Designing a minibinder against DNA-binding protein G5P

The target is DNA-binding protein G5P, with the sequence: MLTIEIDALDGHIQSRTFAGQNGKSDRRVFWQVGYMNNGGRYPVRIEIPMEESQRAYTAGVYSIHPSSFQASKYNKIELNPFSIVLVPQKETKAA

The starting design is an 86-residue minibinder: SFRGLKEYIRYRIRRFERGERSPKVSPRDKAIFREAARSARELLREVERAEAEGEVDEEMFIASILVLMASKNHPAFDLLAYYFGD

Every structure and binding outcome here is computed, so each is a plausible estimate rather than a measurement.

The binder lays helix 3 across the target's strands. Its M60, L66 and V67 meet a largely nonpolar surface, while S71, H74 and D78 make polar contacts with target E47 and R27. Helices 1 and 2 touch the edges of the site. Each variant is made from, and compared with, the best design so far, called the template.

1. Binder A70, in helix 3, rests against target P81. Is the interaction with the target likely to be reinforced by A70->G? Prediction: No, likely undermined. G70 makes no lasting contact, and binder L66 loses target L79, although a few contacts form elsewhere. Glycine probably leaves a gap and makes the helix less stable. The template keeps A70.

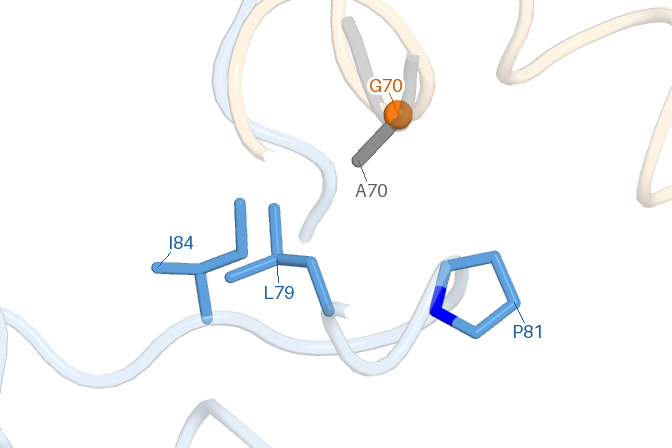
A70->G near target L79, P81 and I84, with the old side chain gray, the new orange and target residues blue. Only one of the repeated predictions is pictured each time, with dashes for its possible hydrogen bonds; a bond that most other predictions lack is treated as absent in the text.

2. In helix 3, binder H74 lies against target W31 and P49 and hydrogen-bonds to E47, while binder L79 touches target R27. Do H74->E and L79->Q cost us anything in binding? Prediction: Yes, much binding is lost. The variant cannot be placed reliably on the target and is discarded. Glutamate may be repelled by target E47, though either mutation could contribute.

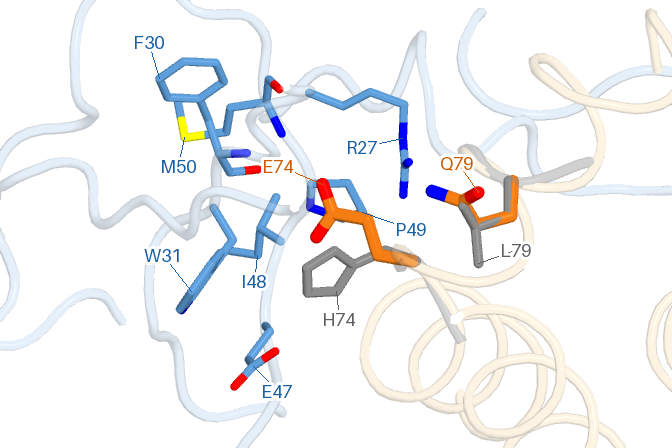
H74->E and L79->Q, overlaid on the template's pose near target R27, W31, E47 and P49.

3. Binder L66, in helix 3, contacts target F69, I77 and L79. Binder S71 fits against target I46 and E47, hydrogen-bonding to the latter's backbone. Are L66->Y and S71->E likely to be harmful to binding? Prediction: Yes, likely very harmful. No convincing complex emerges, and the template stands. Both replacements are larger and may crowd a closely fitting surface.

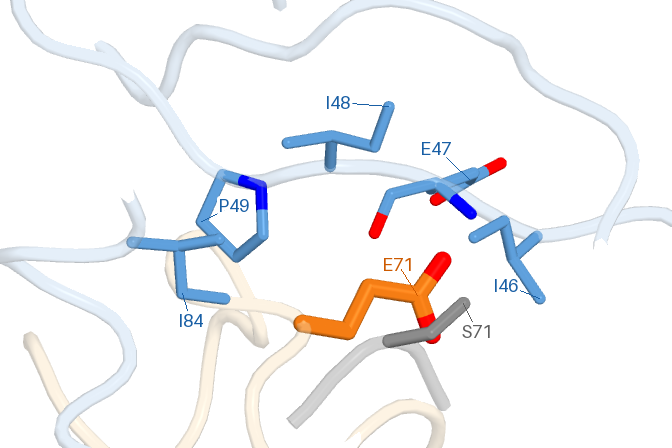
S71->E, overlaid on the template's pose near target I46, E47 and P49.

4. Binder P75 sits within helix 3, touching target F18. Is it true that P75->I would leave binding unaffected? Prediction: No, binding would rise. I75 keeps target F18 and also reaches V29. Added nonpolar contact may help, as may restoring the backbone hydrogen bond that proline cannot donate within a helix. This variant becomes the template.

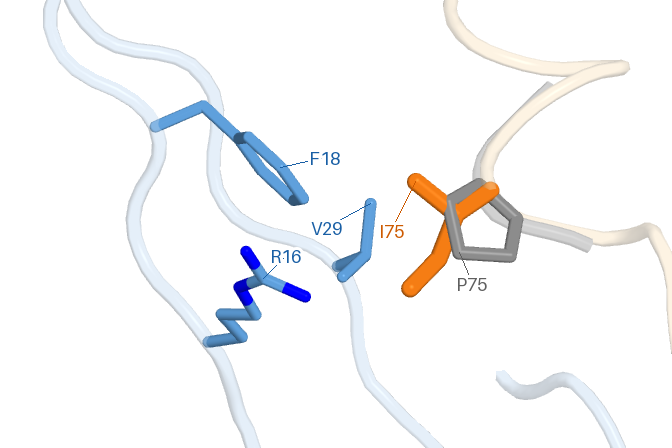
P75->I beside target R16, F18 and V29.

5. Binder L66 now touches target F69, and binder S71 retains its contacts with target I46 and E47. Is the interaction likely to be reinforced by L66->I and S71->N? Prediction: No, likely badly undermined. The binder's placement becomes uncertain, so neither mutation is kept. Even asparagine may be too large for serine's space, but the altered branching at position 66 could also be responsible.

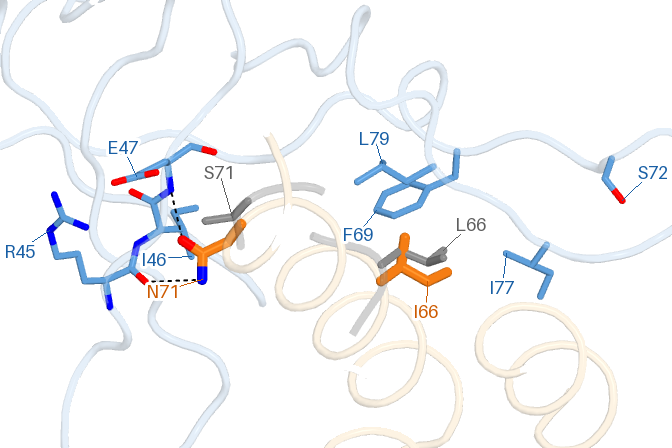
S71->N and L66->I with target I46, E47, F69 and L79.

6. Binder Y8, in helix 1, now leans on target L79, and binder Y83, in helix 3, hydrogen-bonds to target Q21. Do Y8->F and Y83->L cost us anything in binding? Prediction: No, the design gains binding. F8 only grazes target E78, while L83 rests against target Q21. Binder D29 and the backbone of binder Y82 gain hydrogen bonds to target Q21 and K24, respectively. These may outweigh binder R28 leaving target F18 and approaching the similarly charged target R16. Both mutations enter the template.

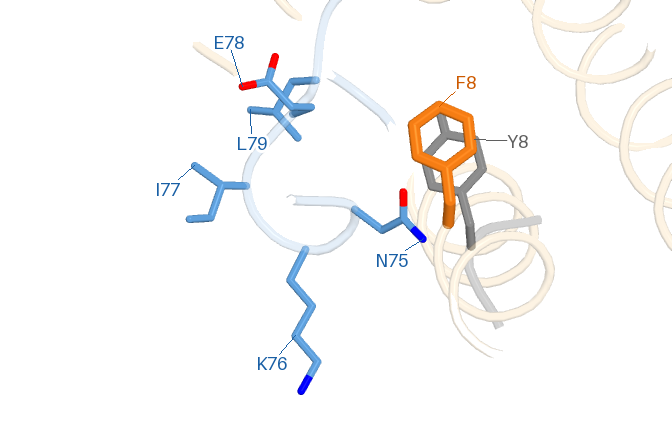
Y8->F near target K76, E78 and L79.

7. In helix 1, binder G4 has no consistent partner and F8 grazes target E78. Binder H74 meets target W31, E47 and P49, while binder Y82 touches target R27 and hydrogen-bonds with the loop spanning Q21 to S25. Are G4->Q, F8->Y, H74->L and Y82->E likely to be harmful to binding? Prediction: Yes, likely severely harmful. No dependable bound arrangement is found. Removing two well-connected rings, H74 and Y82, is a plausible cause, though the mutations are not separated. The template is unchanged.

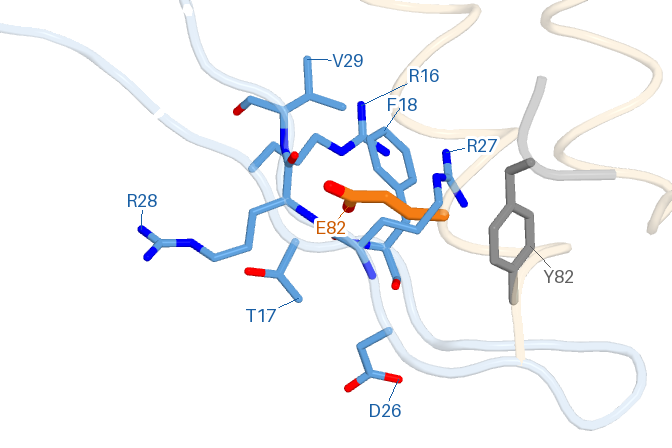
Y82->E, overlaid on the template's pose near target F18, D26 and R27.

8. In helix 3, binder S64 touches target M36 and hydrogen-bonds to N38. Binder L68 also touches target M36, binder N73 has no regular partner, and binder F8 brushes target E78. Would F8->Y, S64->A, L68->I and N73->L leave binding unaffected? Prediction: No, binding would drop. A64 and I68 still meet target M36, Y8 skims target I77 and L79, and L73 stays unengaged. Losing serine's hydrogen bond may explain part of the drop. None of these mutations is retained.

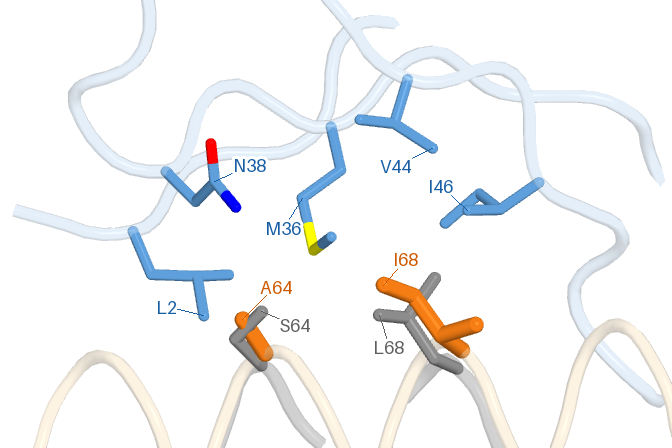
S64->A and L68->I beside target M36, N38 and I46.

9. Binder D78, in helix 3, forms a salt bridge with target R27 and touches V29. Is the interaction likely to be reinforced by D78->W? Prediction: No, likely greatly undermined. W78 contacts target R27, V29 and F82, but the salt bridge is gone, as is the hydrogen bond from binder D29 to target Q21. Extra bulk apparently cannot replace the charge pairing. D78 stays.

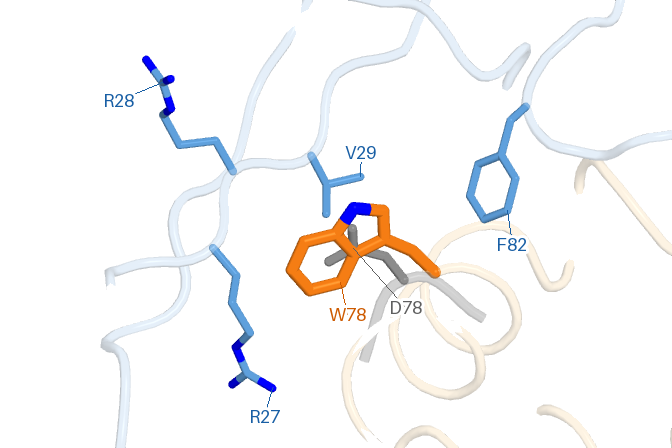
D78->W with target R27, V29 and F82.

10. Binder A70 now contacts target P49, P81 and I84, and binder F77 touches target P81. Binder L5, in helix 1, and F84, in helix 3, have no stable contacts. Do L5->H, A70->L, F77->I and F84->L cost us any binding? Prediction: No, binding is gained. L70 adds target L79, I77 adds target F82, and H5 meets target K76, while L84 remains free. Binder E7, F8 and Y11 also settle against target Y74. Fuller nonpolar packing and a more engaged helix 1 probably outweigh a few contacts lost elsewhere. All four mutations join the template.

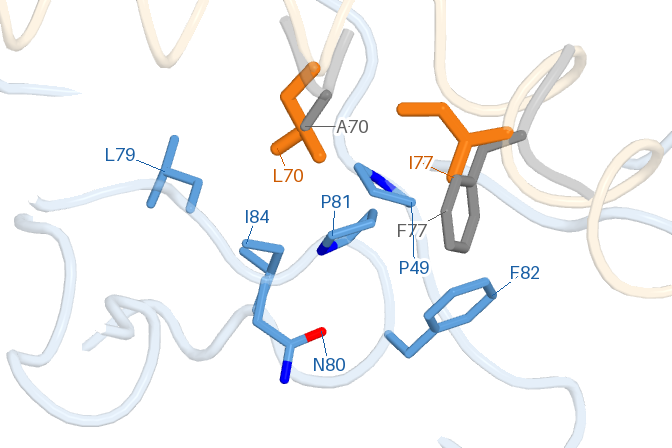
A70->L and F77->I among target P49, L79, P81, F82 and I84.

11. Binder E7 touches target Y74, and binder H74 holds target W31, E47 and P49. Binder I77 meets target P81 and F82, and binder L83 meets target Q21. Are E7->I, H74->N, I77->F and L83->Y likely to harm binding? Prediction: Yes, likely by a wide margin. The variant has no trustworthy placement and is set aside. Asparagine can hydrogen-bond but may miss the packing of histidine's ring, although the accompanying mutations leave the cause open.

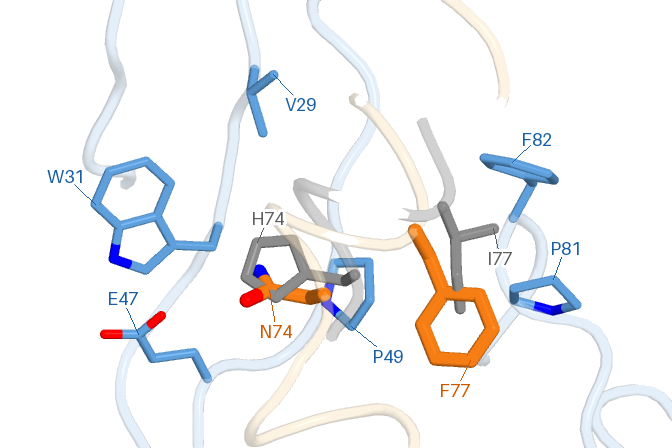
H74->N and I77->F near target W31, E47, P49, P81 and F82.

12. Binder H5, in helix 1, lies against target K76. Is it true that the reversion H5->L would leave binding unaffected? Prediction: No, binding would fall. L5 has no persistent contact, and binder E7, F8 and Y11 all lose target Y74. This lone mutation suggests that histidine helps seat that whole stretch of helix 1. The template keeps H5.

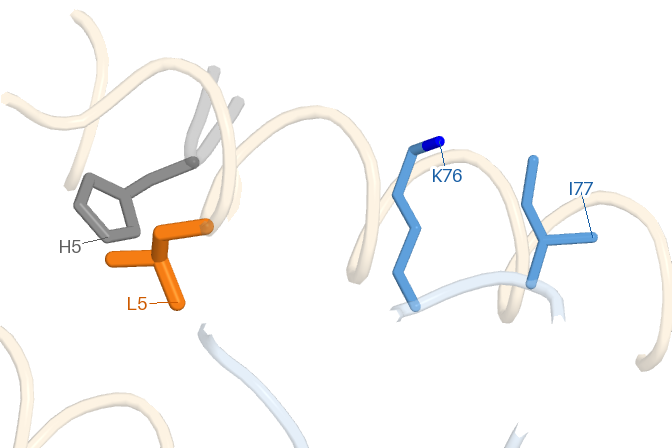
H5->L beside target K76 and I77.

13. Binder H5 contacts target K76, while binder D29, in helix 2, hydrogen-bonds to target Q21. Is the interaction likely to be reinforced by H5->D and D29->Q? Prediction: No, likely sharply undermined. The binder shifts, and neither new residue holds a contact. Binder F8 and Y11 leave target Y74, and binder S26 loses its backbone hydrogen bond to target Q21. A negative charge offered to the target's lysine seems no substitute for histidine's fit, though D29->Q may share the blame. Both mutations are dropped.

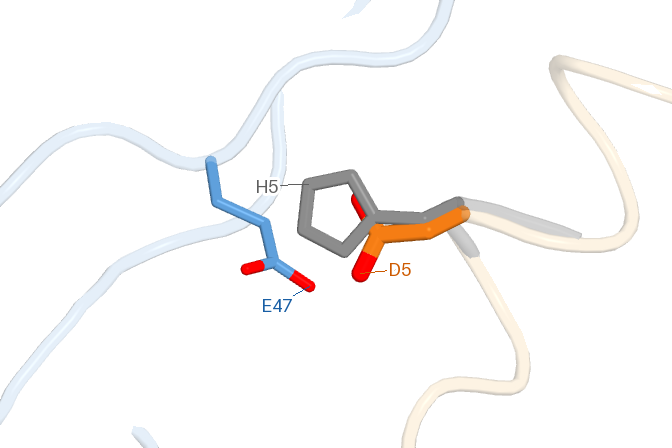
H5->D with target E47, showing the old binder overlaid on the new pose.

14. In helix 1, binder F8 rests on target Y74 and E78, and binder R12 just reaches target P81. Do F8->Y and R12->V cost us anything in binding? Prediction: Yes, binding is lost. Y8 keeps only target E78, and V12 finds no partner. Farther away, binder M60 loses target M1, L2 and N38, while binder E59 and A63 pick up those residues. This exchange may be unfavorable, but the contacts do not show how the mutations cause it. The template stands.

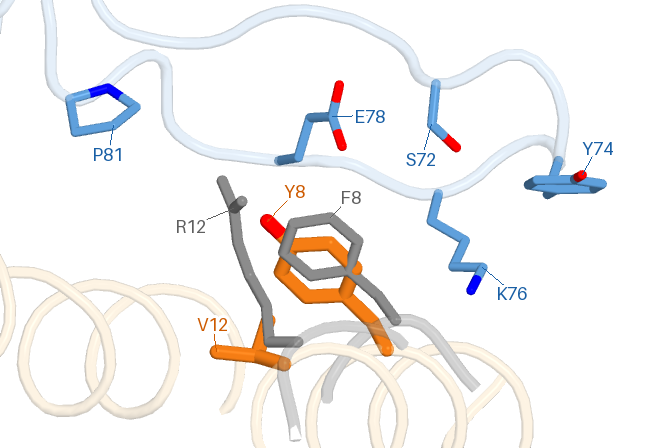
F8->Y and R12->V near target Y74, E78 and P81.

15. Binder G4 lightly touches target Y74 and K76, and binder H5 meets target K76. Binder L70 nestles among target P49, L79, P81 and I84, and binder L83 contacts target Q21. Are G4->E, H5->V, L70->A and L83->Y likely to be harmful to binding? Prediction: Yes, likely very harmful. A70 retains only target P81, the other new residues make glancing contacts, and helix 1 loses target Y74. Reduced packing at both sites probably contributes. Nothing is carried forward.

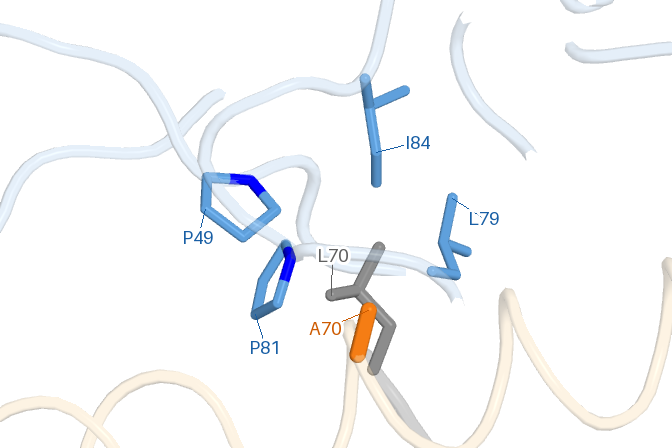
L70->A among target P49, L79, P81 and I84.

16. In helix 1, binder F8 touches target Y74 and E78, and binder Y11 also lies against target Y74. Is it true that F8->Y and Y11->N would leave binding unaffected? Prediction: Yes, essentially unaffected. Y8 keeps only target E78, while N11 both touches and hydrogen-bonds to target Y74. The new bond may offset lost aromatic packing. With no clear gain, the template is retained.

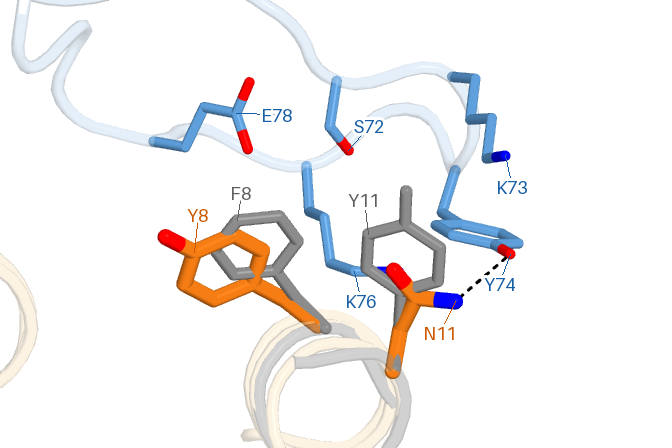
F8->Y and Y11->N beside target Y74, K76 and E78.

The best design is variant 10, which carries L5->H, Y8->F, A70->L, P75->I, F77->I, Y83->L and F84->L. It is predicted to bind far better than the start, and its interface is modelled with confidence.

Its sequence is: SFRGHKEFIRYRIRRFERGERSPKVSPRDKAIFREAARSARELLREVERAEAEGEVDEEMFIASILVLMLSKNHIAIDLLAYLLGD

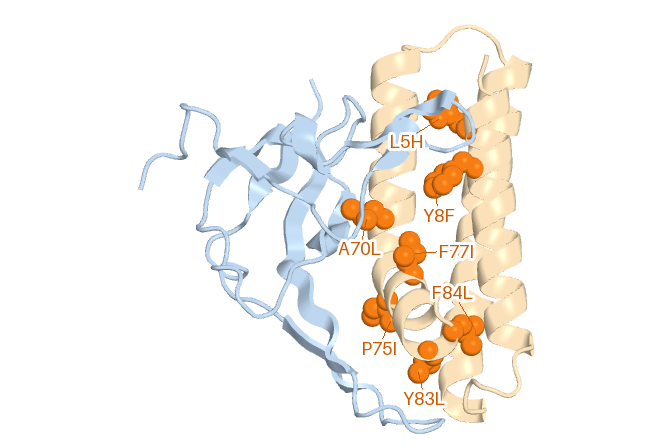
The final complex, with the target pale blue, the binder pale orange and side chains that differ from the start as orange spheres.

The predictions favor a binder whose helix 3 presents a closely fitted nonpolar face. Binder M60, L66, V67 and L68 cover the patch around target L2, M36, I46 and L79, while binder L70 and I77 flank target P81. Leucine appears to fill position 70 better than alanine, although that change always comes with others, and glycine is worse than alanine. At position 75, near target F18, isoleucine is preferred to proline.

They also favor specific polar partners along this face. The clearest is binder D78 opposite target R27. Binder S64 bonding to target N38, a small S71 against the target's E47 backbone, H74 beside target W31 and E47, and Y82 along the target's K24 loop all look worth keeping, though that evidence comes from combined mutations. In helix 1, histidine at position 5 appears to support packing on target Y74, while positions 8 and 11 tolerate a joint change to tyrosine and asparagine.

The predictions argue against trading the salt bridge for bulk, shrinking position 70 or replacing H5 and, less directly, against changing L66 while enlarging S71, or removing the ring of H74.